2-Amino-4-hydroxy-6-hydroxymethyldihydropteridine diphosphokinase, here from Gammaproteobacteria, is an enzyme of folate biosynthesis, and the site considered on it poses a mixed chemical problem. Neighbouring phenylalanines offer a greasy surface, but lysine, arginine, aspartate and glutamate side chains crowd around them, and nearby loops expose backbone groups that can hydrogen-bond. A binder must therefore bury nonpolar surface while answering charges of both signs. The binder is a helical miniprotein of 75 residues that meets this site with its second and third helices. All structures and all effects on binding described here are outputs of prediction models; none has been measured at the bench.

Target sequence: MRVVYLGFGSNTQREFFLAKGLRLLQEQVELVSVSPVYRSDSVGFNGAAFFNFCVSINTSKSVSHLKAILKRIEDICGRDRKAPKYSGRTLDIDILYVEGEVGEVDGVQLPRQEVSLNAFVLKPLVDIAPQLMDPRDGSYFRDQWSDYDKTRQPLIEVSADFLGITASTIER
Starting binder sequence: QTLEEILRRIDAVDLDEPNAWEQLMQIADDLYDLFYEMRAEGADASADDRAEIKEAFRYAFDRLLEVFERYMESR

Computed backbone of the complex, before any changes:
Amino acid sequence: MRVVYLGFGSNTQREFFLAKGLRLLQEQVELVSVSPVYRSDSVGFNGAAFFNFCVSINTSKSVSHLKAILKRIEDICGRDRKAPKYSGRTLDIDILYVEGEVGEVDGVQLPRQEVSLNAFVLKPLVDIAPQLMDPRDGSYFRDQWSDYDKTRQPLIEVSADFLGITASTIER
Amino acid sequence: QTLEEILRRIDAVDLDEPNAWEQLMQIADDLYDLFYEMRAEGADASADDRAEIKEAFRYAFDRLLEVFERYMESR
């Protein structure tokens, strides 16, 4: 068993699909923690704002197997080949960090580069993993957040109550 | 719109209709709009009333999930 961190995002019926994705994930793996949910204020002319959050799971599954599970969840939420073509970004779930892994594993770059680049990934990760170190350079992710220029990607914390409908067994 | 009206809309979706996806997405939007309205109106309510609101919404959410999953399985 090892700890894995996953990033969730949606900008299309986002409360519904984030809650659905989380429920589907809980059916496959042991959910440990769920971060606060954030809205990005940087959505200018490109559509609805994203909601993002991070979760931690315990699993013995390989990176390849976990990747396949997450892809299936994404497909169920809008990548079905029979679904309307305009289903958009209903749900993204990304592997951010796998305990004991660094570099490319089963076609997945670990840690995911967006963790250090995007506020909507870094902040929720730091919220649930304040002591997590970046294996690439030995820094703490919380220090990367402290040094992050928050004007680049402003975040607004939003209520996570919509997630608690199905995941209320996990304390925050 | 009331939560009972949303539940009737969920039950009425014909999954074989070409616009079933659009209907489900509109119901999801309306459900969460109602959720936010009920939370705002319940801000001054008792803990029991707030719990009742959350449970009613949970029931409707579970119904919508069940129908959506059947839709995705049929596709």
């Amino acid at each position: 068993m090892r700890v894995v961190y996953l990033g969730f995002g949606s900008n299309t019926q986002r409360e519904f699909f984030l809650a659905k994705g989380l429920r589907l994930l809980q059916e496959q793996v042991e959910l440990v923690s769920v971060s606060p949910v954030y809205r990005s204020d940087s959505v200018g002319f490109n559509g609805a704002a994203f909601f993002n959050f991070c979760v931690s799971i315990n699993t013995s599954k390989s990176v390849s197997h976990l990747k396949a599970i997450l892809k299936r969840i994404e497909d169920i939420c809008g990548r079905d080949r029979k679904a309307p073509k305009y289903s958009g970004r209903t749900l993204d779930i990304d592997i951010l960090y796998v305990e004991g892994e660094v570099g490319e594993v089963d076609g997945v770059q670990l840690p995911r580069q967006e963790v250090s680049l995007n506020a909507f990934v870094l902040k929720p990760l730091v919220d649930i993993a304040p002591q997590l170190m970046d294996p690439r350079d030995g820094s703490y992710f919380r220090d990367q957040w402290s040094d992050y220029d928050k004007t680049r990607q402003p975040l607004i914390e939003v209520s996570a109550d919509f997630l608690g409908i199905t995941a209320s067994t996990i304390e925050r | 719109q009331t939560l009972e009206e949303i539940l009737r809309r969920i039950d009425a979706v014909d999954l074989d209709e070409p616009n079933a996806w659009e209907q489900l997405m509109q119901i999801a939007d309306d459900l969460y709009d109602l959720f936010y309205e009920m939370r705002a109106e319940g801000a001054d309510a008792s803990a029991d009333d707030r719990a009742e609101i959350k449970e009613a919404f949970r029931y409707a959410f579970d119904r919508l999930l069940e129908v959506f999953e059947r839709y995705m399985e049929s596709r």

Trial 1 introduces p.Arg39Lys/p.Leu64Val into the starting design, which serves as the first parent. The double swap is far inferior by the score, and the parent stays. In the parent, Arg39 on helix 2 forms a salt bridge with the target's Asp161, and Leu64 on helix 3 rests against the target's Phe16. The variant's interface is not predicted with confidence, so the fate of these contacts is unknown. Lysine keeps the positive charge and valine stays nonpolar, but both are smaller; lost reach or bulk may matter, though the pair cannot be separated.

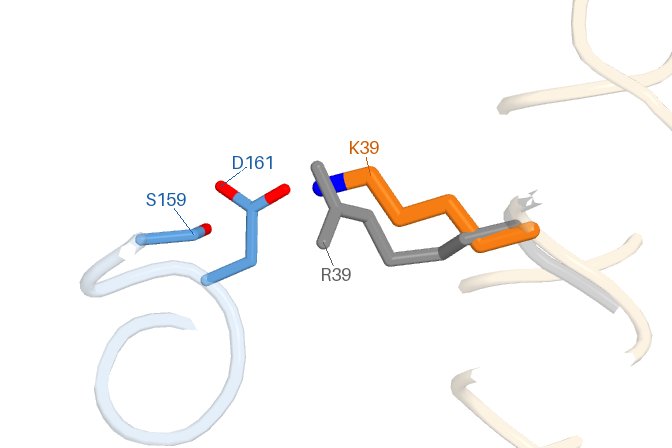
Close-up of p.Arg39Lys laid onto the earlier design's pose, with the old side chain in gray, the new one in orange and the target's Ser159 and Asp161 in blue. Only one of the repeated predictions is pictured each time, with dashes for its possible hydrogen bonds; the discussion ignores those that don't recur across predictions.

Trial 2 makes p.Met38Arg, also on helix 2. This variant is a poorer predicted binder than the parent and is not carried forward. Met38 has no steady contact with the target, and the model offers no reliable placement for the arginine. The contacts therefore do not explain the result.

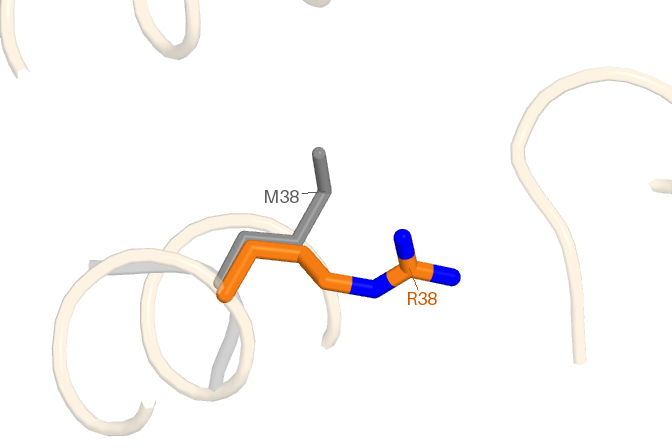
Close-up of p.Met38Arg laid onto the earlier design's pose, where no target residue is close enough to be drawn.

Trial 3 combines p.Asp29Leu/p.Arg39Pro/p.Phe57Tyr. The triple swap is much less likely to bind, by the model, and the parent is kept. Asp29 on helix 2 hydrogen-bonds to the target's Gln13, Arg39 pairs with Asp161, and Phe57 on helix 3 only grazes the target's Ile165. Leucine cannot make the side-chain hydrogen bond and proline carries no charge to offer Asp161; proline also tends to disturb helices. Any of these could contribute, and with no trustworthy pose the trial does not say which dominates.

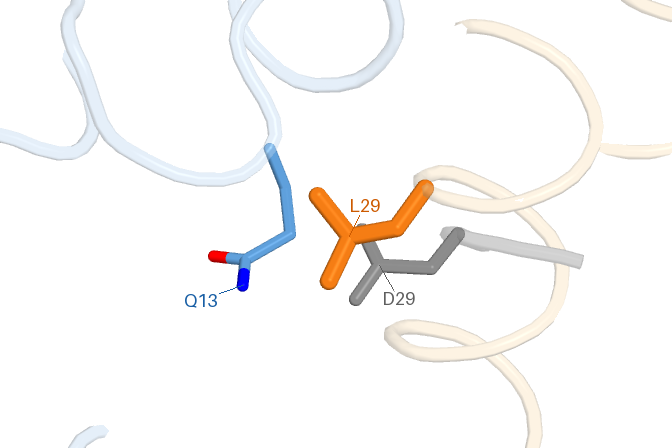
Close-up of p.Asp29Leu beside the target's Gln13.

Trial 4 tests p.Asp29His/p.Arg58Met, which is predicted to be deleterious, so the parent remains. Asp29 again stands to lose its hydrogen bond to Gln13. Arg58, on helix 3, uses its side chain to hydrogen-bond to the backbone of the target's Ile165 and also lies against that residue. Methionine is long enough to cover nonpolar surface but cannot supply that hydrogen bond, a plausible part of the cost. The new interface is too uncertain to read, and the two swaps are not resolved from each other.

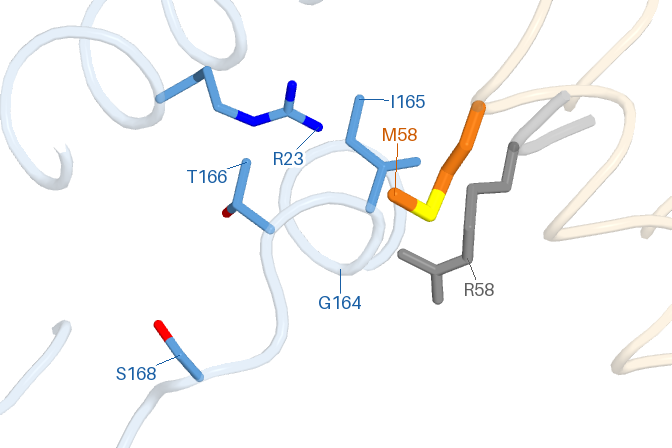
Close-up of p.Arg58Met near the target's Arg23, Gly164, Ile165, Thr166 and Ser168.

Trial 5 makes p.Asp62Phe alone, on helix 3. It is far inferior to the parent by the score and is dropped. Asp62 forms a salt bridge with the target's Arg23. Phenylalanine has no charge with which to replace it, which probably hurts in this parent, although the model settles on no clear arrangement for the variant.

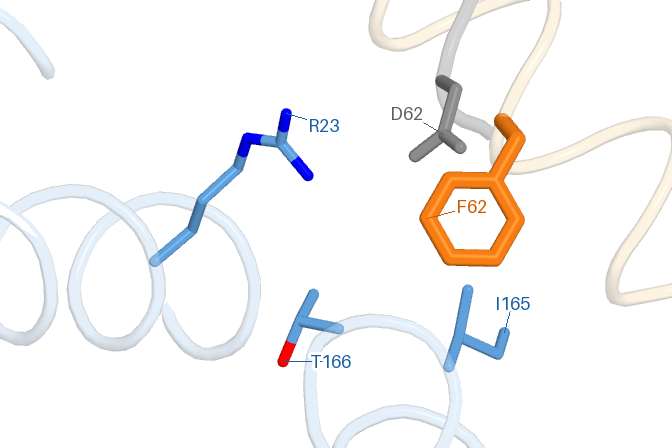
Close-up of p.Asp62Phe with the target's Arg23, Ile165 and Thr166.

Trial 6 pairs p.Arg58His/p.Phe61Tyr, both on helix 3. The result is a much poorer predicted binder, and the parent is unchanged. Arg58 holds the backbone of Ile165, while Phe61 sits among the target's Phe16, Ala19, Ile165 and Thr166. Tyrosine keeps the ring but brings a hydroxyl into a largely nonpolar setting, and histidine is shorter than arginine. Either change might be costly; the pair leaves this open, and its predicted interface is not dependable.

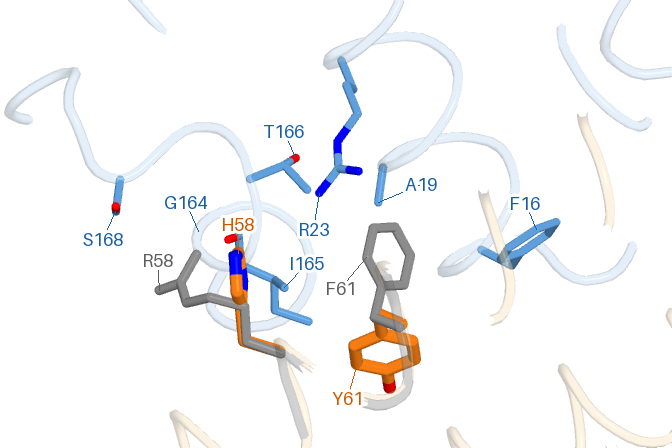
Close-up of p.Phe61Tyr and p.Arg58His laid onto the earlier design's pose, near the target's Phe16, Ala19, Arg23, Gly164, Ile165, Thr166 and Ser168.

Trial 7 brings together p.Met25Val/p.Arg58Val/p.Met72Leu. It is predicted to be strongly deleterious, and the parent stands. Met25 on helix 2 covers the target's Gln13 and Phe17, Arg58 binds the backbone of Ile165, and Met72 near the end of helix 3 comes only marginally close to Asp75, Ile76 and Gly78. Valine at position 58 removes both charge and hydrogen-bonding ability, while valine at 25 shortens a nonpolar side chain. These are candidate causes only, since no swap is isolated and the variant's pose is unclear.

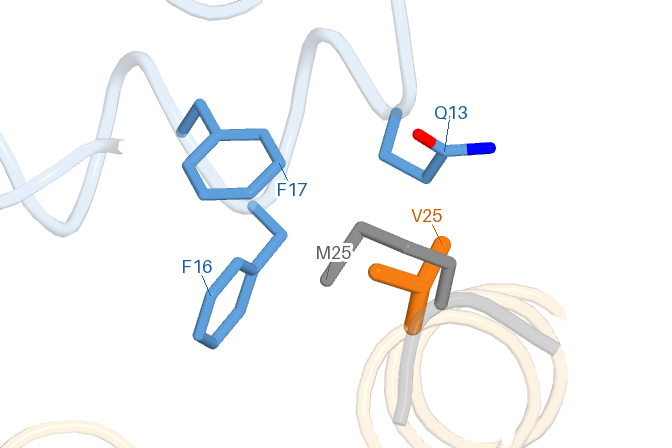
Close-up of p.Met25Val with the target's Gln13, Phe16 and Phe17.

Trial 8 makes the single swap p.Glu69Asp on helix 3. It is superior by the score and becomes the new parent. Glu69 merely brushes the target's Lys20 and Leu24, whereas Asp69 forms a salt bridge with Lys20. The charge is the same and only the length differs, so the shorter acid seems to suit this spot better. Elsewhere, the binder's Arg39 gains a hydrogen bond to the target's Ser159.

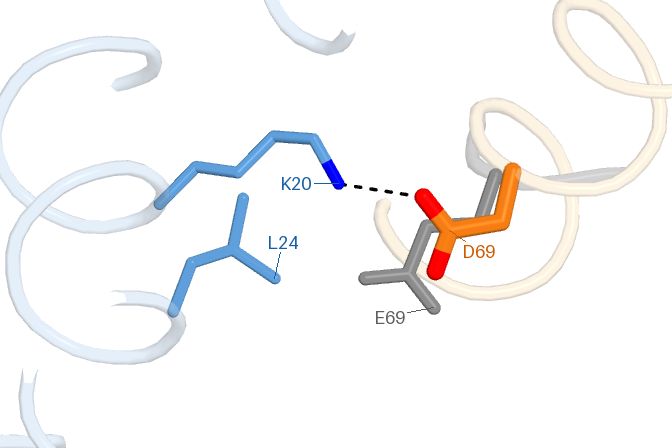
Close-up of p.Glu69Asp facing the target's Lys20 and Leu24.

Trial 9 applies p.Phe61His/p.Asp62Ala to this new parent. The variant is much less likely to bind, by the model, and is set aside. Phe61 still lies against Phe16, Ala19, Ile165 and Thr166, and Asp62 still pairs with Arg23. Histidine is more polar than phenylalanine, and alanine cannot carry the acid's charge, so both nonpolar contact and charge pairing may suffer. The new contacts cannot be read with confidence, and the shares of the two swaps are unknown.

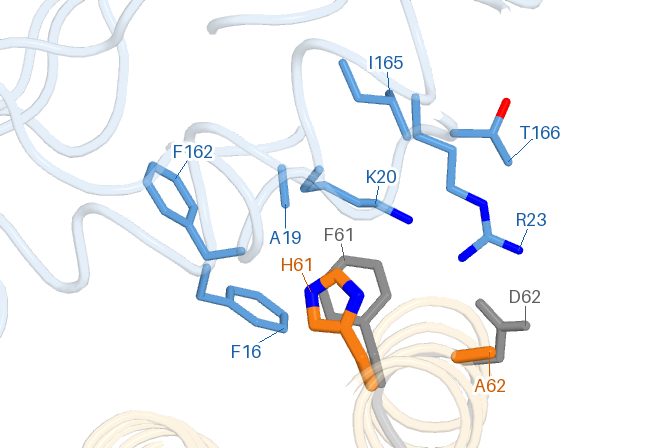
Close-up of p.Phe61His and p.Asp62Ala among the target's Phe16, Ala19, Lys20, Arg23, Phe162, Ile165 and Thr166.

Trial 10 combines p.Tyr32His/p.Arg39Met/p.Arg58Ala. By the score it is far inferior, and the parent is retained. Tyr32, on helix 2, covers the target's Glu15, Phe16 and Phe162; Arg39 engages Asp161 and Ser159. Arg58 now rests on Ile165 with the like-charged Arg23 nearby. The swaps shrink one aromatic side chain and remove two positive charges, and the loss at Asp161 is an obvious suspect, but the model gives no firm pose and the combination hides the individual effects.

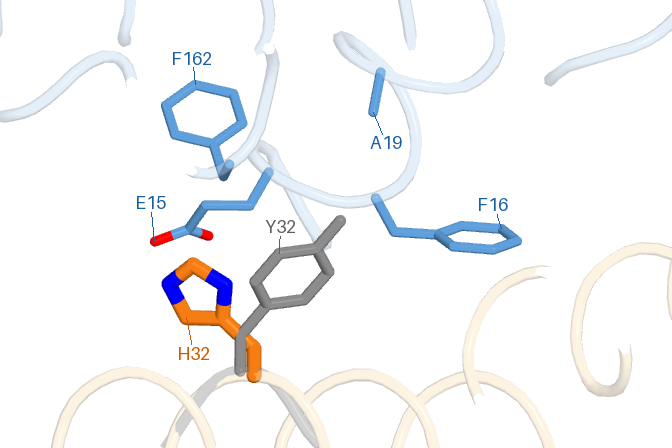
Close-up of p.Tyr32His laid onto the earlier design's pose, with the target's Glu15, Phe16, Ala19 and Phe162.

Trial 11 makes p.Phe61Tyr on its own. It is a much poorer predicted binder, and the parent holds. Here the effect belongs to this one position: Phe61 contacts Phe16, Ala19, Ile165 and Thr166, and tyrosine differs from it only by a hydroxyl. That added polarity is the likely problem in a mostly nonpolar environment, though the variant's own contacts remain unresolved.

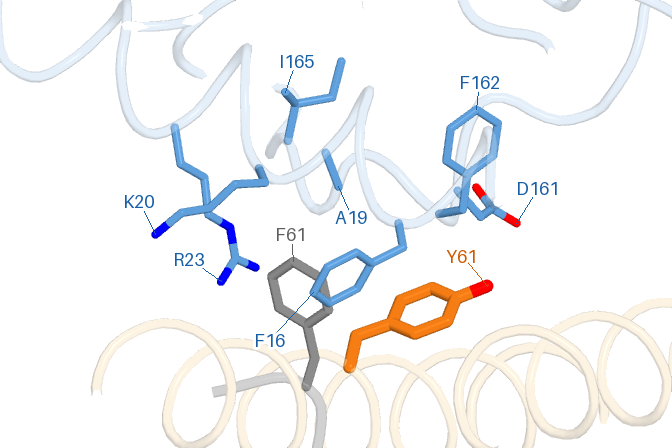
Close-up of p.Phe61Tyr with the target's Phe16, Ala19, Lys20, Arg23, Asp161, Phe162 and Ile165.

Trial 12 makes p.Glu22Leu, near the start of helix 2. The swap is predicted to be strongly deleterious and is not kept. Glu22 makes no steady contact with the target, and the leucine's position is not predicted reliably. The interface gives no explanation for so large an effect.

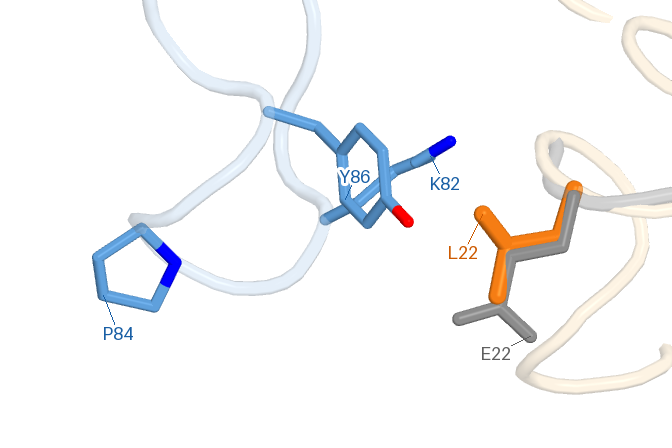
Close-up of p.Glu22Leu, with the target's Lys82, Pro84 and Tyr86 as the nearest residues drawn.

Trial 13 joins p.Tyr32Val/p.Arg58Ala/p.Tyr71Gln. The triple swap is much less likely to bind, by the model, so the parent persists. This time the contacts can be read. Val32 keeps Glu15 but loses Phe16 and Phe162, Ala58 hardly reaches Ile165, and Gln71 on helix 3 retains the hydrogen bond that Tyr71 makes to the target's Asp80 but not the packing against it. Phe57 also lets go of Ile165. The shared theme is lost side-chain bulk, with no way to rank the three positions.

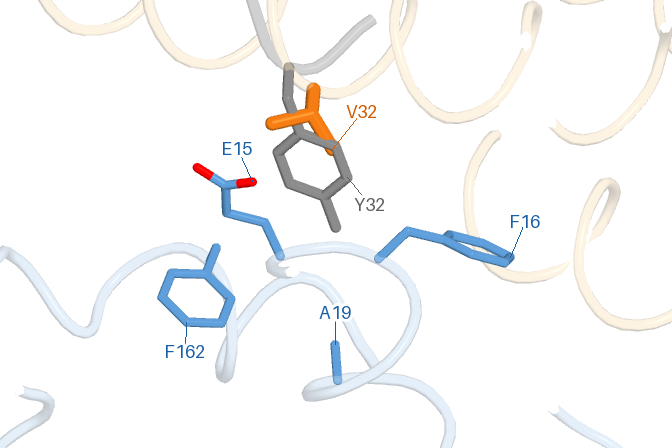
Close-up of p.Tyr32Val with the target's Glu15, Phe16, Ala19 and Phe162.

Trial 14 introduces p.Phe61Leu/p.Met72Arg. The pair is a better predicted binder and becomes the parent. Leu61 makes only marginal contact where Phe61 packed firmly, while residue 72 trades Arg79 for Ile76 on the target. Around them, Trp21 reaches Arg79, Met25 reaches Phe16, and the Tyr32 side chain hydrogen-bonds to the backbone of Phe162; against this, Asp29 loses its packing on Gln13, Arg39 its bond to Ser159, and Phe57 its contact with Ile165. The gains elsewhere may outweigh the losses, but credit cannot be divided between the swaps. Leucine, unlike tyrosine or histidine, at least keeps position 61 nonpolar.

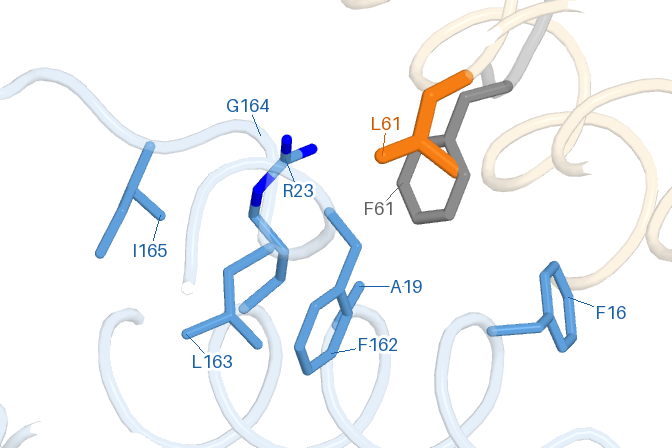
Close-up of p.Phe61Leu with the target's Phe16, Ala19, Arg23, Phe162, Leu163, Gly164 and Ile165.

Trial 15 makes p.Tyr32Ser alone. It is predicted to be strongly deleterious, and the parent is kept. Ser32 hydrogen-bonds to Glu15 but gives up the packing on Glu15, Phe16 and Phe162 and the bond to the backbone of Phe162. New contacts from Ala28 and Asp29 to Gln13, and from Leu61 to Phe16, do not compensate. Serine is simply too small to replace the tyrosine's aromatic surface, which is the likeliest reason.

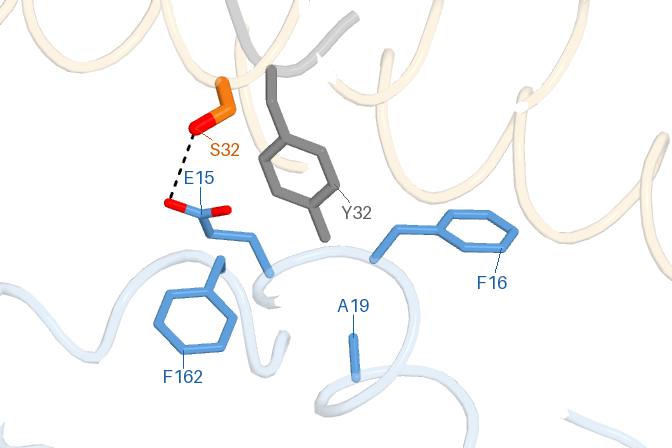
Close-up of p.Tyr32Ser with the target's Glu15, Phe16, Ala19 and Phe162.

Trial 16 combines p.Glu17Ala/p.Asp62Phe/p.Phe68His. This variant is superior to the parent by the score and replaces it. Residue 17, in a loop, has no steady target contact before or after. Phe62 gives up the salt bridge with Arg23 and only skims Arg23 and Gly164. His68, on helix 3, keeps the contacts with Phe16 and Lys20, loses Phe17, and adds a hydrogen bond to Lys20; the backbone of Leu65 gains one to Lys20 as well. Asp69 now has the like-charged Glu27 nearby. A polar ring beside Lys20 may help, but the three swaps remain entangled. Asp62Phe fared badly alone in the starting design, so its effect may depend on its surroundings.

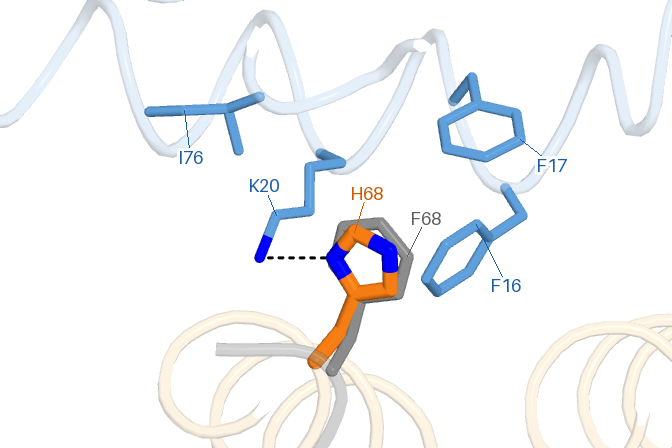
Close-up of p.Phe68His with the target's Phe16, Phe17, Lys20 and Ile76.

The design from trial 16 is the best overall, and by the model it is far more likely to bind than the starting design. Its interface is predicted with confidence. It differs from the start by p.Glu17Ala, p.Phe61Leu, p.Asp62Phe, p.Phe68His, p.Glu69Asp and p.Met72Arg.

Final binder sequence: QTLEEILRRIDAVDLDAPNAWEQLMQIADDLYDLFYEMRAEGADASADDRAEIKEAFRYALFRLLEVHDRYRESR

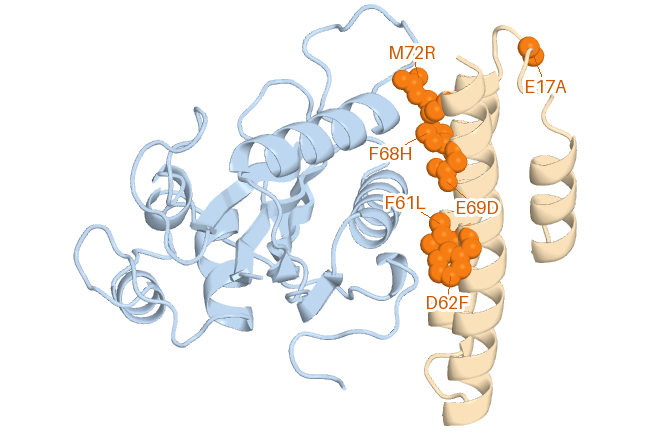
The whole final complex, with the target in pale blue, the binder in pale orange and the side chains that differ from the start as orange spheres.

Taken together, the predictions favor a binder that covers the target's Phe16 and Phe17 with nonpolar side chains and places charges precisely around them. On helix 2, Trp21, Met25 and Ala28 supply much of that cover. Position 32 wants a large aromatic side chain that can also hydrogen-bond: tyrosine meets Glu15, Phe16 and Phe162, serine alone is strongly disfavored, and histidine and valine appear only in losing combinations. Arg39 suits Asp161, where Lys54 adds a second positive charge in the final design; every replacement of Arg39 accompanies a large predicted loss, though never by itself. Asp29 and Tyr36 contribute hydrogen bonds to Gln13 and Glu15.

On helix 3, an arginine at position 58 is favored for reaching the backbone of the loop at Gly164 and Ile165, again with the caution that its replacements were always tested in company. Position 61 should stay nonpolar: tyrosine alone is strongly disfavored, while leucine is tolerated at least alongside Arg72. Leu64 and Leu65 cover Phe16, and Leu65 also lies along Lys20 and Arg23. Near Lys20, a short acid at position 69 has the clearest support, and histidine at 68 is compatible with the best design. Arg72 reaches the backbone of Asp75 and Ile76, and Tyr71 engages Asp80. Position 62 has no fixed rule, since losing its acid is costly in one setting and accepted in another. What the predictions advise against is polarity at position 61, lost bulk at position 32, and the assumption that residues without target contact, such as Glu22 and Met38, can be changed freely.